# Designing a nanobody against a Grh/CP2 domain

The target is a Grh/CP2 DB domain-containing protein from Gnathostomata.

Target sequence: MVRPRLTIYVCQESQQVRDPQHEHEDGDGSSGTFFVYHAVYLEELTAAELMEKLAQLFRVPAQQIQQIYKQGPTGIHVLVSDEMIQNFQDESCFVLDTMKAESNDSYHIILK

Starting nanobody (both chains numbered sequentially): EVQLVESGGGLVQAGGSLRLSCVASGIDSNLNWAAWYRQPPGNERDWVATILNDITLYADSVKGRFTVSRDNAKNTLYLQMNSLEPEDTATYYCWDLQNLIWGQGTLVTVSS

Backbone model:
């Protein structure tokens, strides 16, 4: 039996996604926003593996994801390297955003 | 519970046009991260187009002929299909990337 070396949780950014520390039962009726986080299980802890797993989640060709960045506290984008992934805390939660890459057929993923 | 309902499919002559709709309903639903897939008879589902907020991407086979768009006020994803070919015959499915759910599909038949 093989366990993943790292689990992270991801969801898309926006009004649909709420902080998982909050209950989404705010009682405002038939329409509201709740968190939908999805698990990504990593074995090799590489940027390439993360790109592949996210492409599988989105059901898009993996080559469309050019790079993954982590948004720092000041709003700068830091390239996600293998070393950075190896230092992610298990069960970390990320809100995902996208940014168009210079190629018309590709984009970057931003971990927030 | 989020539900996706596709509509707009039908029989059309080659060279013709159709506009498919996918309406999302339910608590916390939107289509900010969404895609269209199609399943030709007897085949696997194939990726057609993706929308990630303002970013759109298309399969090579539909570039220039199909356009994905979204009306946030109506919580509706559209697929405008022009210059249809018999090879476009398929059941078209809406895919919600946030909730990882499929619609029920709408059949498009393109006659020669």

All structures and binding effects here are predictions from computer-modelled interfaces, not measurements.

## CDR1 and CDR2

Problem: Would the N30H variant, changed in CDR1, be predicted to bind the target more weakly than the starting design, or more strongly?

Solution: Probably neither; they are predicted to be roughly equal. Asn30 only grazes target Gln12 and Ser14, so little seems lost when histidine makes no steady contact. The starting design remains the incumbent, the best so far.

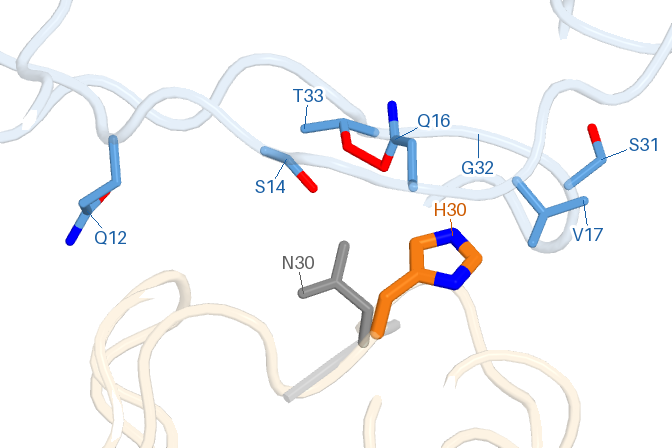
N30H near target Gln12 and Ser14, with the old side chain gray, the new one orange and target residues blue. In every panel, a dashed line is a polar contact in that particular model; the text goes by what most predictions agree on, which may be fewer bonds.

Problem: Does the variant with L52W and I55L in CDR2 show enhanced modelled affinity over the incumbent?

Solution: No, predicted affinity is diminished. The larger Trp52 keeps leucine's contacts with target Thr98 and Tyr107 and reaches Val60. Leu55 keeps target Lys100 and gains Tyr107, but gives up Thr98 and Met99. Binder Leu57 also leaves target Gln64. Either new shape could be the poorer fit.

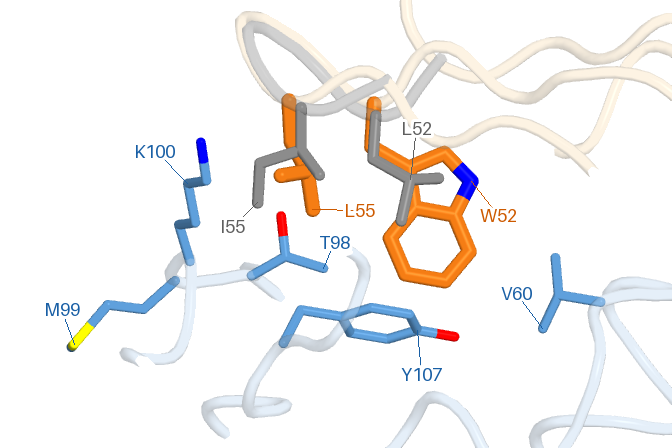
L52W and I55L beside target Val60, Thr98, Met99, Lys100 and Tyr107.

Problem: Is computed binding worse or better with I27Q and N30H in CDR1?

Solution: Neither; predicted binding is about unchanged. Position 27 trades a glancing contact with target Gly32 for one with Ser30, and His30 again finds no steady partner. Binder Asn32 and Gln98 pick up target Ser14, without evident benefit.

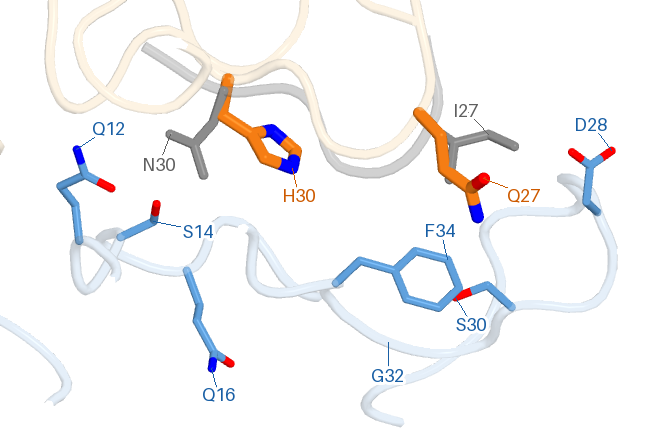
I27Q and N30H near target Ser14, Ser30 and Gly32.

Problem: Does L52N in CDR2 weaken modelled binding?

Solution: Yes, sharply, in the prediction. Leu52 rests against target Thr98 and Tyr107, whereas the asparagine variant has no reliable docked position. A small polar amide probably cannot replace leucine's nonpolar contact with the threonine methyl and tyrosine ring.

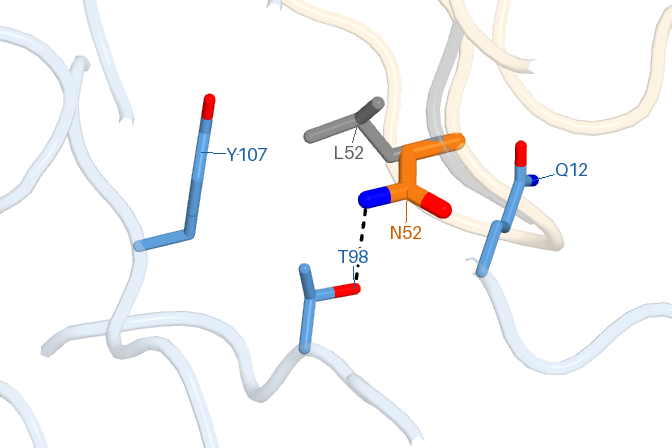
L52N with target Gln12, Thr98 and Tyr107.

## CDR3 and the neighbouring loops

Problem: Would the variant with N53L in CDR2 and L97Y in CDR3 be expected to bind more weakly than the incumbent, or more strongly?

Solution: Much more weakly, the prediction suggests. Originally Asn53 brushes target Glu13 and Asp97, while Leu97 lies against target Phe58. The variant cannot be placed with confidence. Leucine may suit those acidic neighbours poorly, or tyrosine may crowd Phe58; the pair does not tell us which.

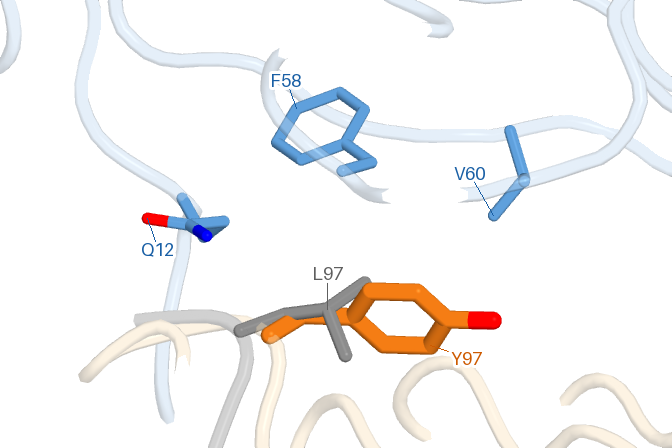
L97Y beside target Gln12, Phe58 and Val60.

Problem: Does the variant with I27T and S29D in CDR1 show enhanced predicted affinity?

Solution: No, computed affinity is comparable. Thr27 loses isoleucine's faint touch on target Gly32, and neither serine nor aspartate at 29 engages the target steadily. Both positions appear peripheral.

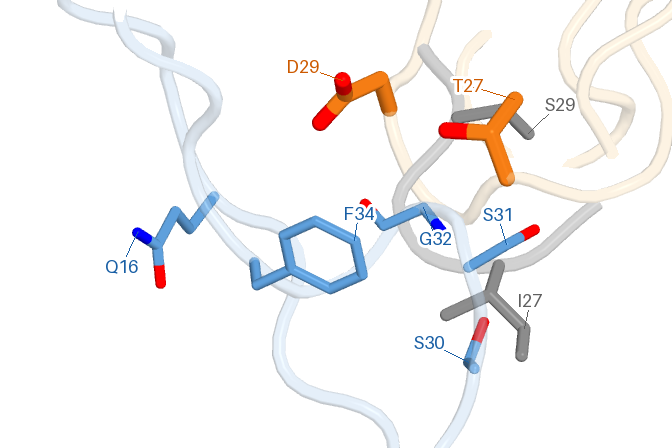
I27T and S29D near target Ser30, Ser31 and Gly32.

Problem: Is modelled binding worse or better with L97M in CDR3?

Solution: Better, by prediction. Methionine keeps leucine's contact with target Phe58 and adds Val60. Its longer, flexible, unbranched chain plausibly covers more of this hydrophobic patch. This variant becomes the incumbent.

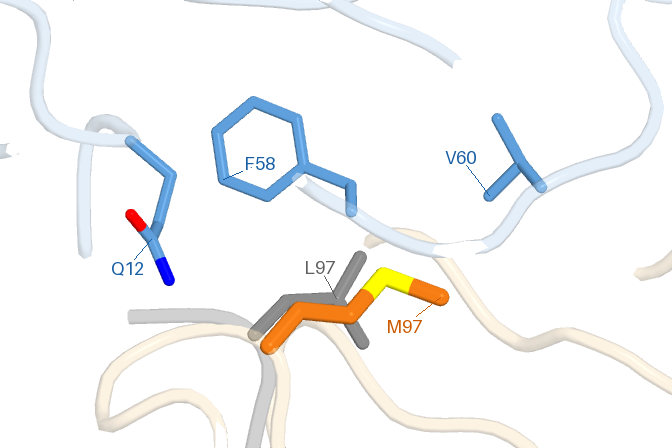
L97M beside target Phe58 and Val60.

Problem: Do D28I and N30H in CDR1 weaken computed binding?

Solution: No, they are predicted to strengthen it. In the incumbent, Asp28 skims target Gln16 and Phe34, and Asn30 hydrogen-bonds to target Ser14. Ile28 lightly touches Gly32 and Phe34, while His30 gives up the bond and brushes Ser14, Gln15 and Gly32. Binder Asn32 gains a hydrogen bond to the backbone of target Glu13.

N30H was neutral earlier, which hints that removing the charge near Phe34 helps, but D28I is never tested alone. Both changes join the incumbent.

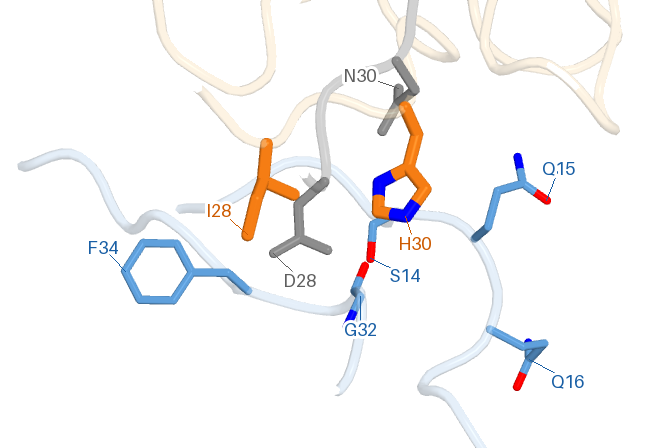
D28I and N30H near target Ser14, Gln15, Gly32 and Phe34.

## Around target Thr98 and Tyr107

Problem: Would the L52K variant be predicted to bind more weakly than the incumbent, or more strongly?

Solution: Far more weakly, as modelled. Leucine's fit against target Thr98 and Tyr107 gives way to a complex with no dependable arrangement. Lysine probably brings a charge, costly to strip of water, to a spot that prefers hydrocarbon.

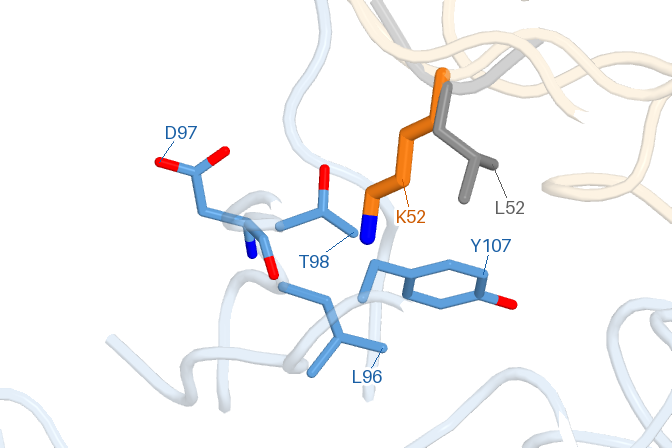
L52K laid onto the earlier design's pose, beside target Thr98 and Tyr107.

Problem: Does the L52I variant show enhanced computed affinity?

Solution: No, modelled affinity is diminished. Isoleucine still meets target Thr98 and Tyr107, but binder Ile55 loses Thr98 and the bond from binder Asn32 to target Glu13 disappears. Binder Gln98 stops packing against target Gln12, although the Met97 backbone gains a bond there. Branching nearer the backbone may shift the fit, suggesting that shape matters alongside hydrophobicity.

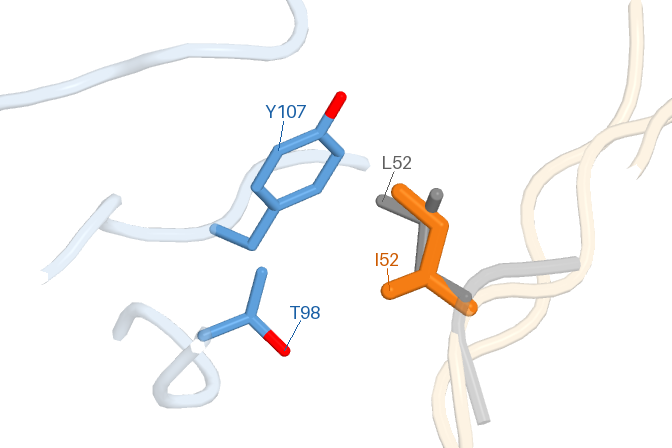
L52I beside target Thr98 and Tyr107.

Problem: Is predicted binding worse or better with I28V in CDR1 and L57Y in CDR2?

Solution: Worse, according to the model. Val28 grazes target Gly32 and Phe34 as isoleucine does. Tyr57 keeps leucine's contacts with target Asp105 and Tyr107 but loses Gln64, and binder Ile55 slips off target Thr98 and Met99. The bulky ring may displace CDR2, though valine could share the blame.

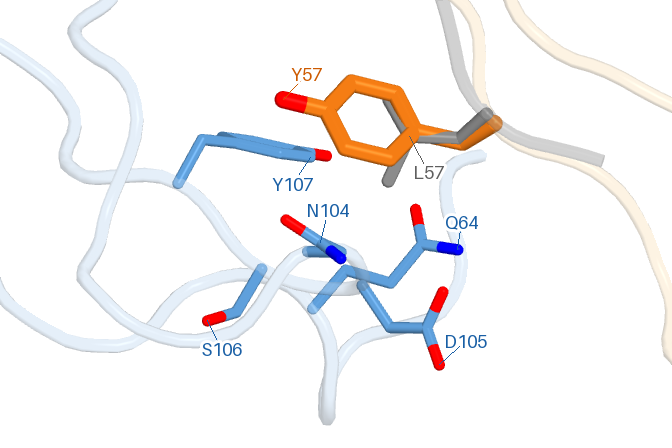
L57Y among target Gln64, Asp105 and Tyr107.

## The target helices and adjoining loops

Problem: Does L100Q in CDR3 weaken modelled binding?

Solution: Yes, it is predicted to. Leu100 packs against target His38, Leu57 and Phe58. Glutamine keeps His38 and hydrogen-bonds to the target Leu57 backbone, but loses the packing on Leu57 and Phe58. The new bond apparently does not repay the lost hydrophobic contact.

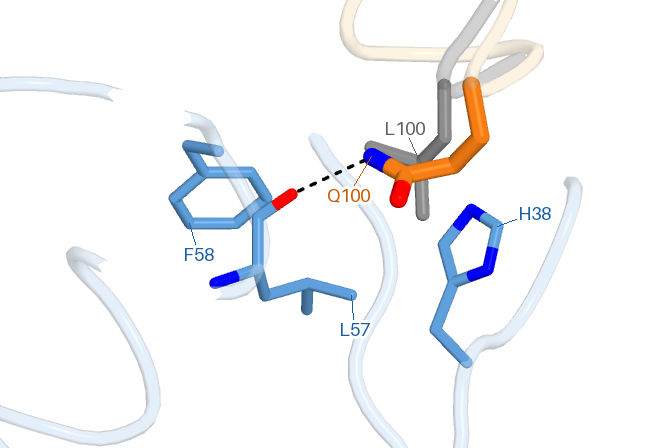
L100Q beside target His38, Leu57 and Phe58.

Problem: Would the variant with I28K in CDR1 and L57M in CDR2 be expected to bind more weakly than the incumbent, or more strongly?

Solution: Probably neither; the prediction is roughly equal. Lys28 still grazes target Gly32 but leaves Phe34. Flexible Met57 keeps target Gln64, Asp105 and Tyr107 and adds Ser106. The changes may each be harmless or may cancel, and the incumbent stays.

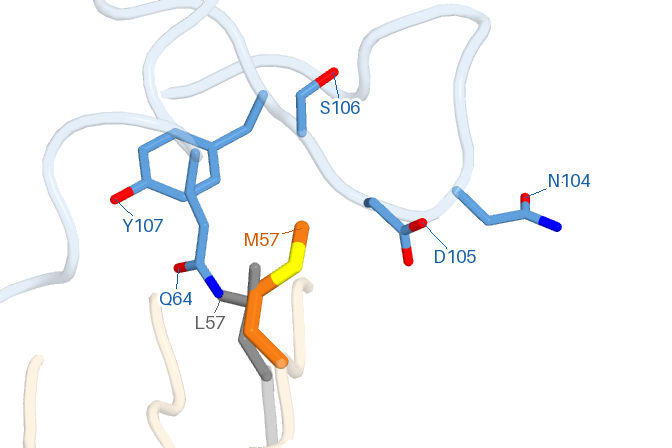
L57M among target Gln64, Asp105, Ser106 and Tyr107.

Problem: Does the variant with L52Y in CDR2 and M97R in CDR3 show enhanced predicted affinity?

Solution: No, expected affinity is greatly diminished, and no trustworthy binding geometry emerges. The pair removes both Leu52, against target Thr98 and Tyr107, and Met97, against target Phe58 and Val60. Tyrosine may be too bulky, and arginine brings positive charge to a nonpolar patch adjoining target Arg59. Either could account for the drop.

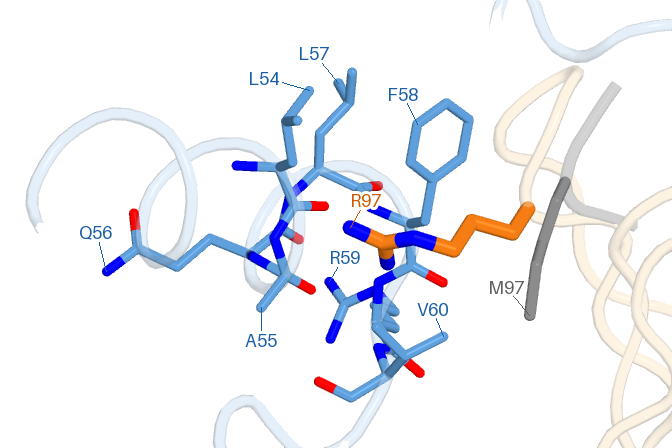
M97R laid onto the earlier design's pose, near target Phe58, Arg59 and Val60.

## The CDR2 face and CDR1 edge

Problem: Is computed binding worse or better with L52Q?

Solution: Much worse, in the prediction. Glutamine retains leucine's contacts with target Thr98 and Tyr107 and even hydrogen-bonds to Tyr107. Elsewhere, binder Leu100 leaves target Phe58 and binder Asn32 loses its bond to target Glu13, while other contacts form. These shifts hardly explain so large a drop; the cost of burying a polar amide may.

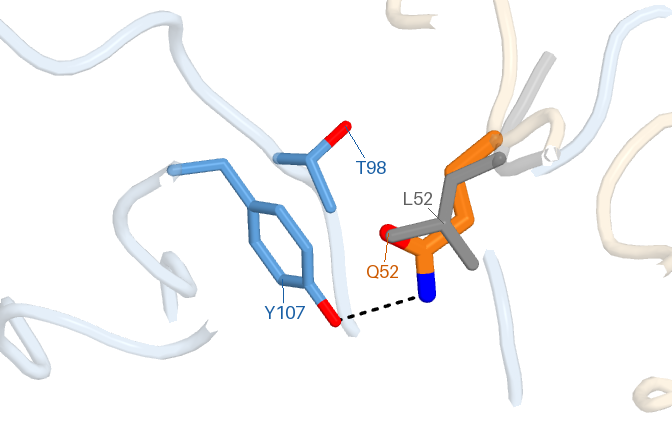
L52Q beside target Thr98 and Tyr107.

Problem: Do H30Q in CDR1 and L57T in CDR2 weaken modelled binding?

Solution: No, they are predicted to strengthen it. Where His30 only brushes the target loop, Gln30 packs against Ser14 and hydrogen-bonds to the Gln15 backbone. Thr57 keeps leucine's contacts with target Gln64, Asp105 and Tyr107 and adds a hydrogen bond to Gln64, although binder Leu100 loses target Phe58. Both new side chains plausibly suit their polar surroundings, but their contributions cannot be separated. Both are kept.

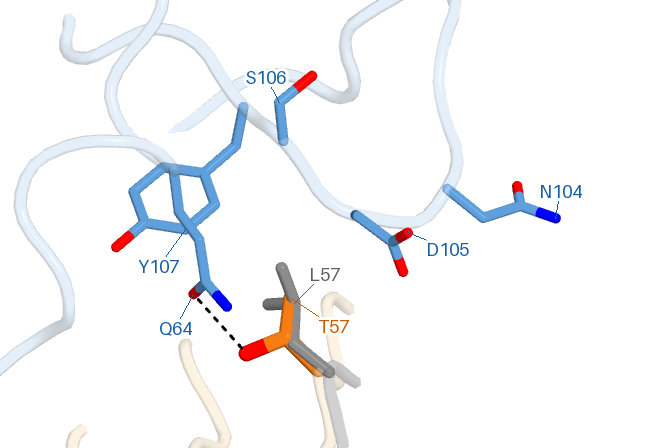
L57T among target Gln64, Asp105 and Tyr107.

## What the target wants

This last variant is the best overall. It carries D28I, N30Q, L57T and L97M, has a confidently modelled interface, and is predicted to bind far better than the starting design.

Final sequence: EVQLVESGGGLVQAGGSLRLSCVASGIISQLNWAAWYRQPPGNERDWVATILNDITTYADSVKGRFTVSRDNAKNTLYLQMNSLEPEDTATYYCWDMQNLIWGQGTLVTVSS

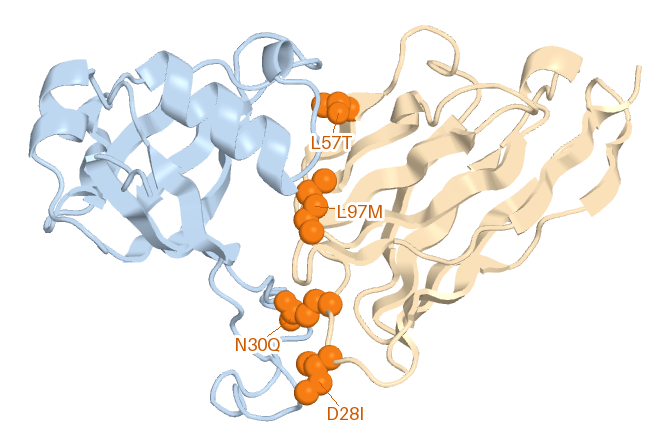
The final complex, with the target pale blue, the binder pale orange and side chains that differ from the start as orange spheres.

The predictions favor nonpolar side chains of the right shape at the core: binder Leu52 against target Thr98 and Tyr107, Met97 against Phe58 and Val60, and Leu100 against His38 and Leu57. Position 52 looks especially strict, since every variant replacing its leucine fares worse.

Several binder residues that are never varied also carry the modelled interface. Trp33 lies on target Phe58 and the strand from Leu96 to Thr98, while Tyr37, Trp95 and Trp102 surround target Arg59. Binder Lys63 forms a salt bridge with target Asp105, and binder Gln98 hydrogen-bonds to target Gln12.

At the polar rim, the predictions favor neutral hydrogen-bonding side chains, Gln30 and Thr57, on evidence from the pair together. Ile28 beside target Phe34 is a tentative preference, and positions 27 and 29 seem tolerant.

The predictions argue against polar or charged residues at 52 and glutamine at 100, even when a new hydrogen bond forms. Paired changes also cast doubt on aromatic rings at 52, 57 and 97, and on arginine at 97.